# Side-chain changes in a minibinder against flagellar FliJ

A tyrosine flanked by alanine and leucines marked the middle of the site on FliJ, a helical flagellar protein from Bacillaceae. The binding effects described here, like the structures, were computed rather than measured, and they may be mistaken.

Target sequence: MAFHYSLQKVMEHKDREKSEAEKQYSDAIDQFETVATKLYETLKQKEDLQQRQVDQIGKGLPIAEIQHHEKLLTYLQKEIDSLQWQTQRARKMMTDKERLLVSKSIDVKKYERMKDIKYEEYKEQEKQEETKFLDEISVQQFVRR

Starting 63-residue minibinder: SSEEMDRIWREALPALDDEQVRYRLEQAGEPSPPGSGLSPAEEMAEFLAVLRAYKPSRRARLQ

Predicted complex (target, then binder):
């Protein structure tokens, strides 16, 4: 009847650790996407501004307008540099959380495999006990019913 | 043995995700190799498309 796996509570704890690592990895991917999206938007703003400036070169813009464009481009480049750093940091966090998840997944697989082995041993032991019981009945010379 | 079982389980790890997509994600934000012809914004847009496709597939595989 009852197969009992002595490490069942340990395996359940490892499952919770894996689930926690899955959430941390998912959060890290979301953070990486957030920072990467901001970097894209800022790159696009800079490139659009640069294209407008190219389109207007032949039109003789006032010096003040040229200076405003250069100030904005300088600001955008500073933001891009900051966002590139943030993106690299977020990628490293994502990679670290993936490694953690892989480690916790291995732990779960080890305990699951161990449980499978113990279950097969339990089934074999039950089969052997049944065979011994049937053999004992035959040897005792009981009248058949 | 325990050492052989650990090696077998460690070798099964690549089946948990798409290694080509993972490789592209690891290259994100690095200077691009020559030959793309894309602006920095265009490269980031392509990366974001890959990342967004990866997220649902990755979560489904880990469950």
């Amino acid at each position: 009847m009852a197969f009992h796996y002595s490490l069942q509570k340990v395996m359940e704890h490892k499952d919770r650790e894996k689930s926690e690592a899955e959430k941390q990895y998912s959060d890290a991917i979301d953070q990486f996407e957030t920072v990467a999206t901001k970097l894209y938007e800022t790159l696009k703003q800079k490139e659009d501004l640069q294209q407008r400036q190219v389109d207007q070169i032949g039109k003789g813009l006032p010096i003040a307008e040229i200076q405003h464009h250069e100030k904005l481009l300088t600001y955008l480049q500073k933001e891009i540099d900051s966002l590139q750093w943030q993106t690299q940091r977020a990628r490293k966090m994502m990679t670290d959380k993936e490694r953690l998840l892989v480690s916790k997944s291995i732990d779960v697989k080890k305990y699951e495999r161990m449980k499978d082995i113990k279950y097969e041993e339990y089934k074999e032991q039950e089969k052997q006990e049944e065979t011994k019981f049937l053999d004992e009945i035959s040897v005792q010379q009981f009248v058949r019913r | 043995s325990s050492e052989e079982m650990d090696r077998i389980w460690r070798e099964a790890l690549p089946a948990l995700d798409d290694e080509q997509v993972r490789y592209r994600l690891e290259q994100a934000g690095e200077p691009s190799p020559p030959g793309s012809g894309l602006s920095p914004a265009e490269e980031m847009a392509e990366f974001l498309a890959v990342l967004r496709a990866y997220k649902p597939s990755r979560r489904a595989r880990l469950q």

The binder's second helix lay across this tyrosine, target Tyr40, on a stretch running from Tyr25 to Glu47. Its first helix met target Arg91, Met94, Glu98 and Val102. Every change was made in the binder, and each mutant was built from and compared with the best design so far.

## Mutant 1

Leu16 to Phe, Arg22 to Gly and Met44 to Ser were together predicted to be strongly deleterious. Met44 had rested against target Ala36, Leu39, Tyr40 and Leu43, while Arg22 had paired with target Glu98. No reliable pose emerged, perhaps because serine left the nonpolar patch uncovered and glycine removed a salt bridge.

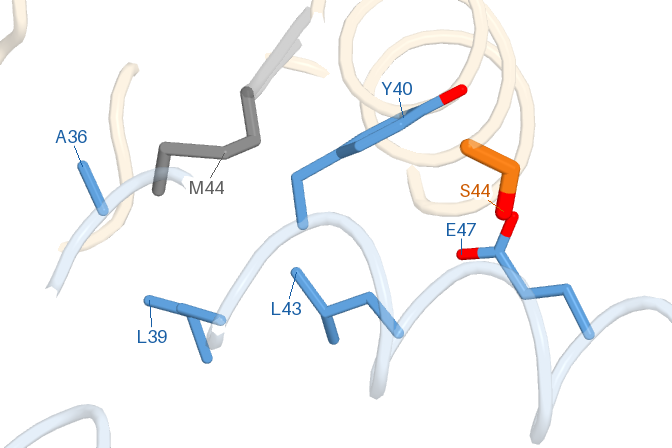
Met44 to Ser near target Leu39 and Tyr40, with the old side chain gray, the new one orange and target residues blue. The close-ups each come from a single predicted structure, whose polar contacts are dashed; only those that persist from model to model count as bonds in the text.

## Mutant 2

With Asp6 to Glu, Ala41 to Leu and Ala45 to Val, the design was less likely to bind, by the model, and its placement was uncertain. Both alanines had sat against target Tyr40, where branched side chains may have lacked room.

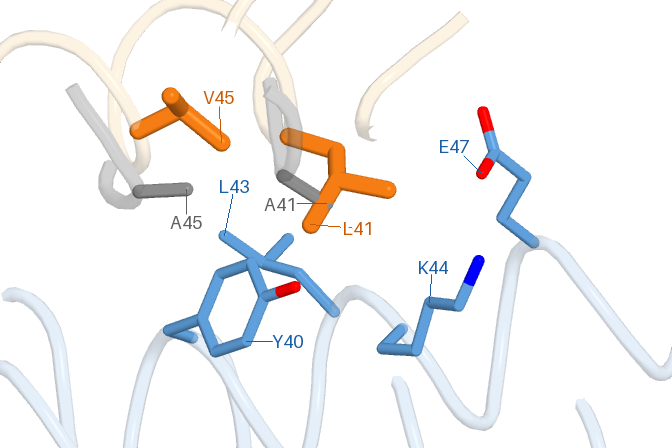
Ala41 to Leu and Ala45 to Val near target Tyr40 and Lys44.

## Mutant 3

Trp9 to Tyr, Glu30 to Ser and Ala41 to Trp were predicted to be deleterious. Only Ala41 had made substantial contact, nestling among target Tyr40, Leu43 and Lys44. An indole plausibly crowded that spot, although there was no dependable pose to confirm it.

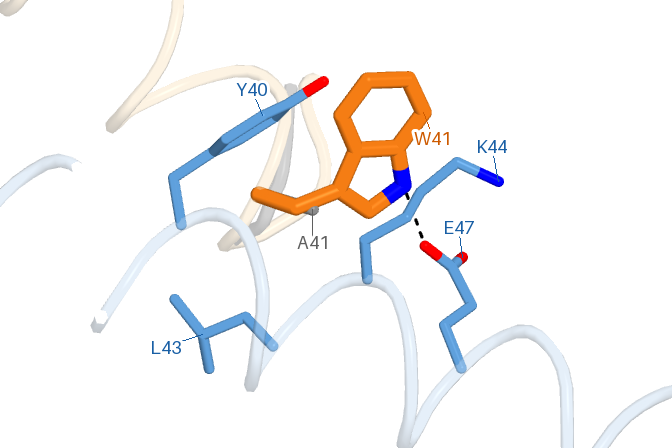
Ala41 to Trp beside target Tyr40, Leu43 and Lys44.

## Mutant 4

Changing Glu26 to Leu, Gln27 to Trp and Leu51 to Lys made binding less likely in the model, which left the complex unresolved. Leu51 had leaned on target Phe32 and Glu33. Lysine might have complemented the glutamate, but probably suited the aromatic ring poorly.

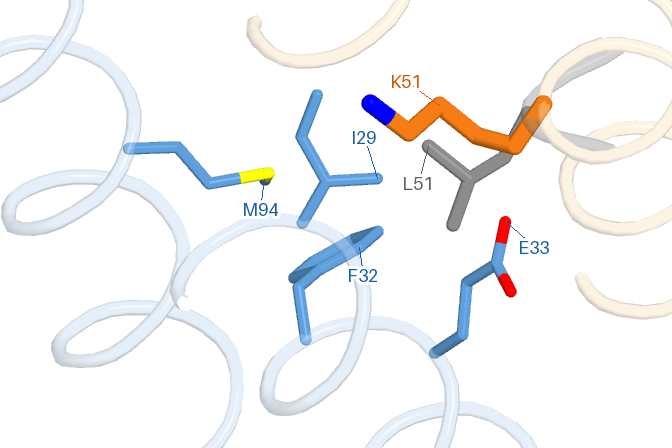
Leu51 to Lys near target Phe32 and Glu33.

## Mutant 5

For Asp17 to Arg, Leu25 to Glu and Ala41 to Trp, the predicted effect was deleterious, with no clear pose. Arginine could have relieved the repulsion between Asp17 and target Glu98. Any gain was presumably outweighed by bulk at position 41, or by a charge where Leu25 had touched target Met94.

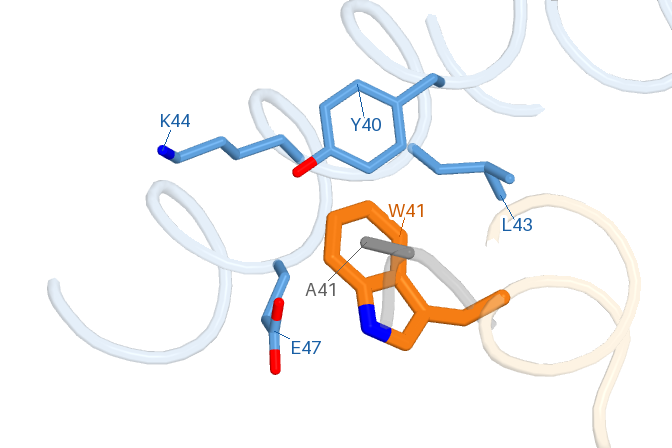
Ala41 to Trp among target Tyr40, Leu43, Lys44 and Glu47.

## Mutant 6

Pro14 to Asp, Ser32 to Ala and Glu42 to Gln were predicted to be strongly beneficial, and all were carried forward. Pro14 had made no lasting contact, whereas Asp14 formed a salt bridge with target Arg91. Binder positions 32 and 42 stayed off the interface.

The pose shifted, bringing binder Trp9 onto target Met94 and binder Leu13 onto target Phe32 and Arg91. Binder Asp17 now also paired with that arginine. In exchange, binder Glu26 lost its hydrogen bond to the arginine, and binder Tyr54 and Arg58 left target Tyr25. Removing proline may have steadied the first helix, but no change was tested alone.

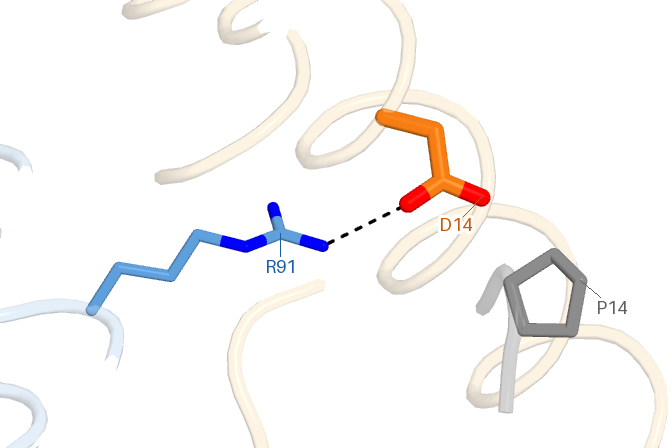
Pro14 to Asp beside target Arg91.

## Mutant 7

Leu13 to Glu, Asp14 to Trp and Arg24 to Tyr left the design much less likely to bind, by the model, and without a trustworthy pose. Leu13 had lain against target Phe32, Arg91 and Met94, a largely nonpolar setting that probably disfavored a carboxylate. Tryptophan also could not replace the salt bridge from Asp14.

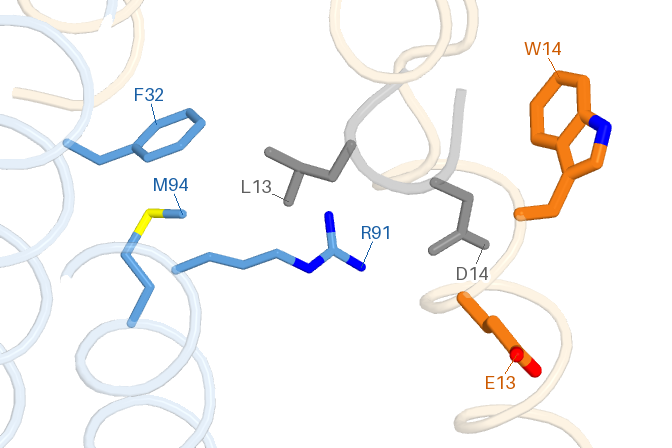
Leu13 to Glu and Asp14 to Trp near target Phe32, Arg91 and Met94.

## Mutant 8

The combination of Leu13 to Asn, Leu16 to Ile and Leu48 to Glu was predicted to be highly deleterious. Leu13 and Leu16 had shared target Phe32, and Leu48 had covered target Ala36, Thr37 and Tyr40. The binder could not be placed reliably, possibly because burying polar groups on both helices cost too much.

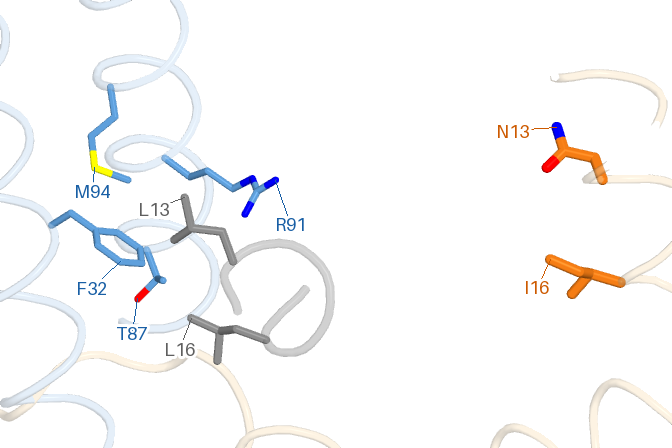
Leu13 to Asn and Leu16 to Ile near target Phe32 and Arg91.

## Mutant 9

After Leu48 to Phe, Pro56 to Val and Arg59 to Tyr, modelled binding was far less likely. The changes put a rigid ring near target Tyr40 and replaced a proline that had touched target Tyr25 and Ile29; Arg59 had no stable partner. Without a settled pose, the cause remained unclear.

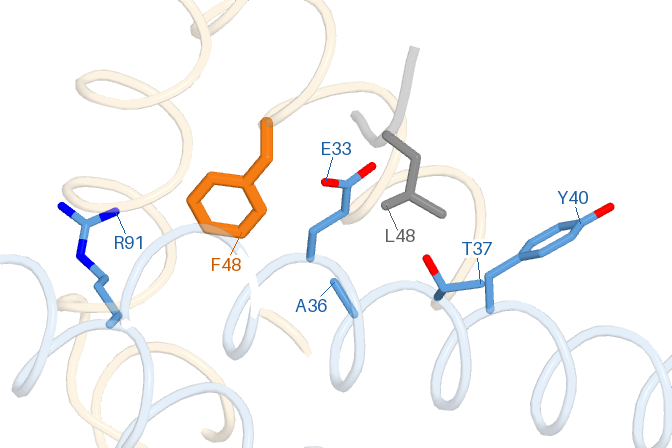
Leu48 to Phe near target Ala36, Thr37 and Tyr40.

## Mutant 10

Leu13 to Asn, Asp17 to Leu and Arg59 to Glu had a strongly deleterious predicted effect. Asn13 left target Phe32 and only grazed Val102, while Leu17 lay against target Glu98 instead of pairing with Arg91. The binder shifted, its Asp14 losing target Arg91 and its Leu16 losing target Phe32. This suggested that nonpolar packing and charge pairing had jointly positioned the first helix.

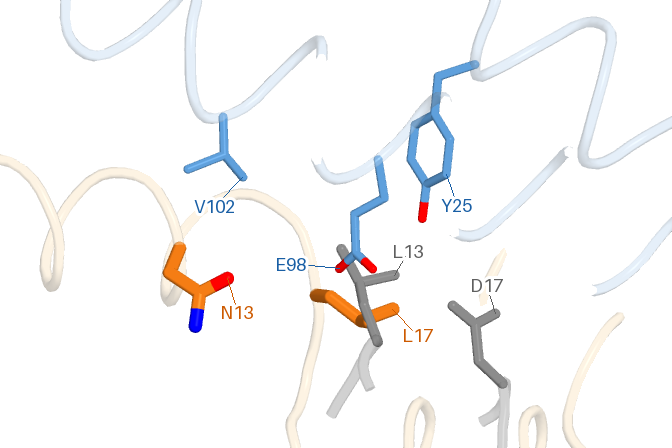
Leu13 to Asn and Asp17 to Leu near target Glu98 and Val102.

## Mutant 11

The mutant carrying Trp9 to Met, Leu48 to Tyr and Arg59 to Tyr was much less likely to bind, by the model, and had no well-defined pose. Methionine may have covered target Met94 less fully than Trp9 had, and tyrosine may have fitted against target Ala36 and Tyr40 less well than Leu48.

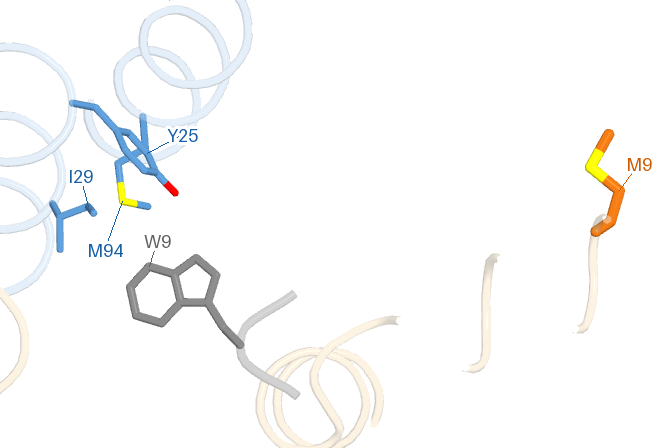
Trp9 to Met near target Tyr25, Ile29 and Met94.

## Mutant 12

Asp14 to Gln, Gln20 to His and Arg24 to Tyr were predicted to be severely deleterious. Gln20 had only brushed the target, and Arg24 had rested on target Gln84. Neutralizing Asp14 removed a charged partner of target Arg91, a plausible contributor, though the mutant's position was too uncertain to inspect.

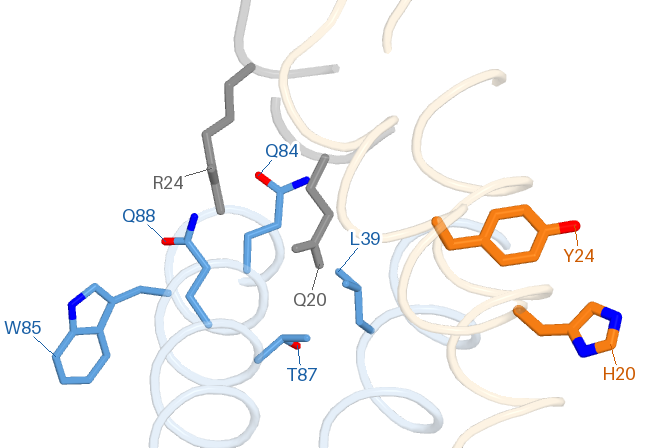
Gln20 to His and Arg24 to Tyr near target Gln84 and Gln88.

## Mutant 13

With Met5 to Ile, Asp18 to Val and Pro56 to Ala, the mutant was more likely to bind, by the model, and became the best design so far. None of the new side chains touched the target consistently. However, target Tyr25 and Ile29, formerly against Pro56, now met binder Arg58, and binder Tyr54 regained its hydrogen bond to that tyrosine. Binder Tyr23 and Met44 lost contact with target Leu43. Alanine may have made the end of the second helix more regular, but its effect was not isolated.

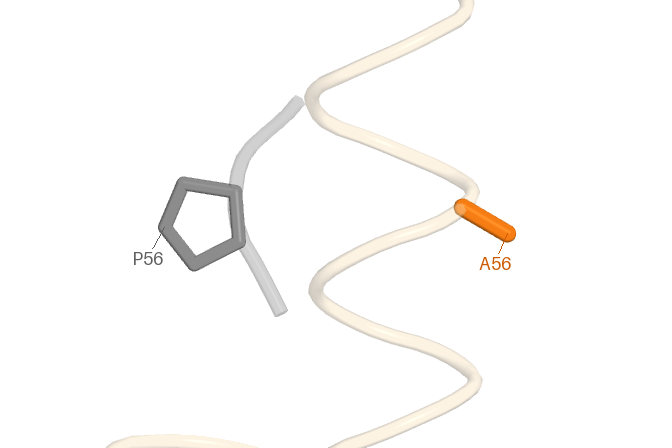
Pro56 to Ala, with no target residue close enough to be drawn.

## Mutant 14

Leu13 to Trp, Leu16 to Gln and Met44 to Ile were predicted to be strongly deleterious. Ile44 kept the methionine's partners, and Trp13 still met target Arg91 and Met94. Neither Trp13 nor Gln16 lay against target Phe32, as both leucines had, so poorer coverage of that ring was a likely cause.

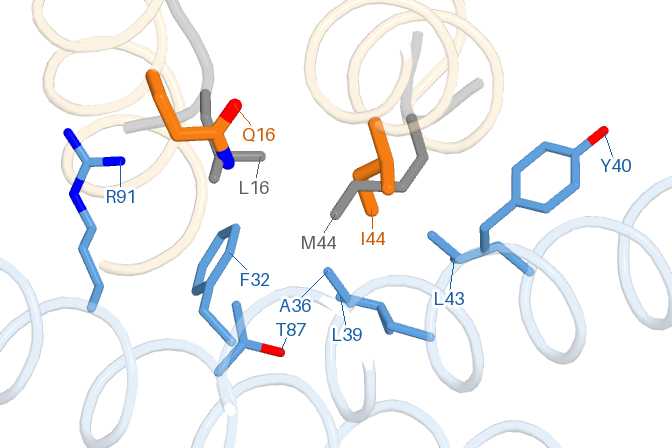
Met44 to Ile and Leu16 to Gln near target Phe32, Tyr40 and Arg91.

## Mutant 15

Changing Arg10 to Gln, Leu13 to Ala and Leu48 to Phe made binding much less likely in the model. Gln10 lost the salt bridge to target Glu98, and Ala13, apparently too short, kept none of the leucine's contacts. Phe48 was accommodated against target Ala36 but traded Tyr40 for Thr37. Each loss could have contributed.

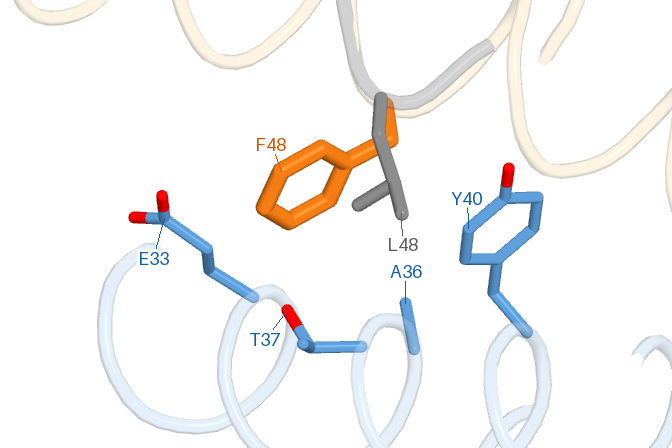
Leu48 to Phe beside target Ala36, Thr37 and Tyr40.

## Mutant 16

For Gln27 to Arg, Lys55 to Arg and Arg58 to Leu, the predicted effect was highly deleterious, and no convincing pose formed. Lys55 had bridged to target Asp30 and Glu33, and Arg58 had hydrogen-bonded to target Ser26. Leucine's side chain could not make that bond, while Arg55 kept the charge but perhaps not the fit.

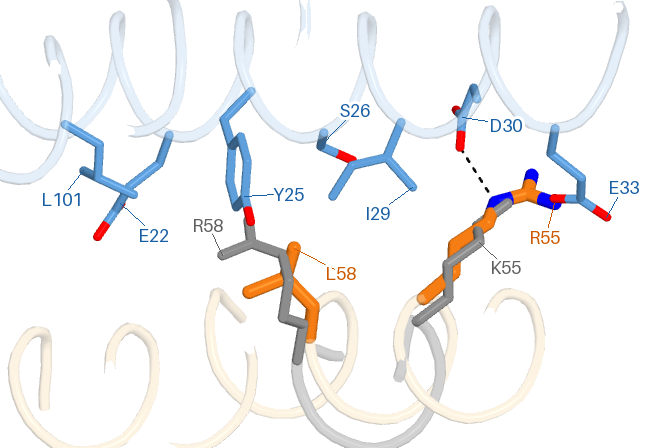
Lys55 to Arg and Arg58 to Leu near target Ser26, Asp30 and Glu33.

## Mutant 17

Leu13 to Asp, Arg24 to Leu and Ala41 to Asn gave a design far less likely to bind, by the model. Its pose was undetermined, but aspartate probably suited target Phe32 and Met94 poorly. Leu24 also lacked arginine's means of hydrogen bonding to target Gln88, and Asn41 may have crowded target Tyr40.

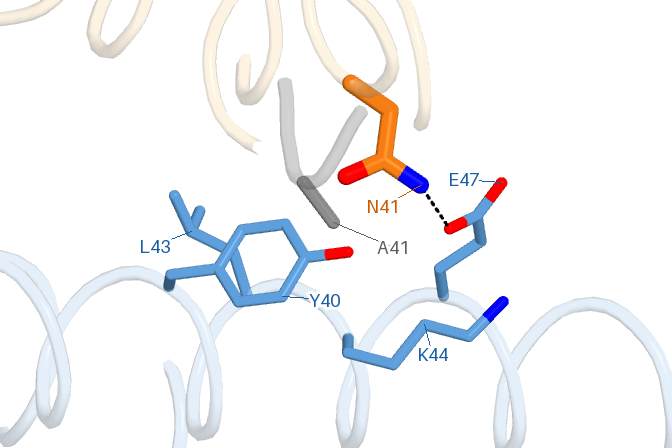
Ala41 to Asn near target Tyr40, Leu43 and Lys44.

## The final design and what the predictions favored

Mutant 13 was the best overall and was much more likely to bind than the starting design, by the model. It carried Met5 to Ile, Pro14 to Asp, Asp18 to Val, Ser32 to Ala, Glu42 to Gln and Pro56 to Ala.

Final sequence: SSEEIDRIWREALDALDVEQVRYRLEQAGEPAPPGSGLSPAQEMAEFLAVLRAYKASRRARLQ

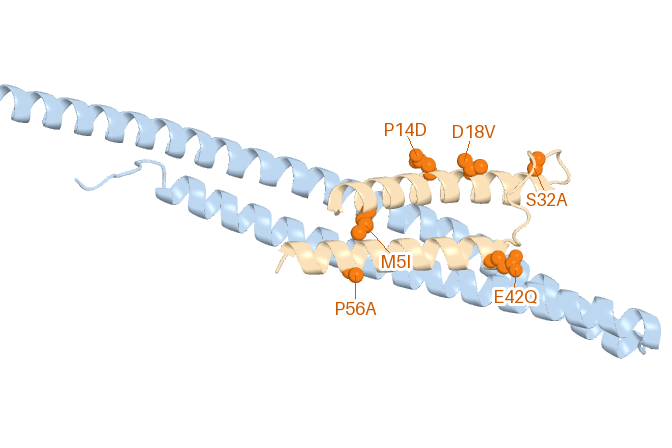
The final complex, with the target pale blue, the binder pale orange and side chains that differ from the start as orange spheres.

Because changes came in threes, preferences at single positions remained inferences. Both retained mutants replaced a helical proline and gained contacts at unchanged residues. The salt bridge from binder Asp14 was absent from the final interface, so helix geometry may have mattered as much as that charge.

The predictions favored a nonpolar core, with binder Trp9, Leu13, Leu16, Phe47 and Leu51 around target Phe32, and binder Met44, Leu48 and the small Ala41 and Ala45 against target Tyr40. Around it they favored complementary charges: binder Arg10 for target Glu98, binder Asp17 for target Arg91, and binder Arg52 and Lys55 for the acidic patch at target Asp30 and Glu33. Binder Tyr23, Arg24, Ser39, Tyr54 and Arg58 supplied hydrogen bonds at the edges. The predictions disfavored designs that enlarged Ala41, put charged or aromatic residues at position 48, or exchanged Leu13 for a polar, much smaller or much larger side chain.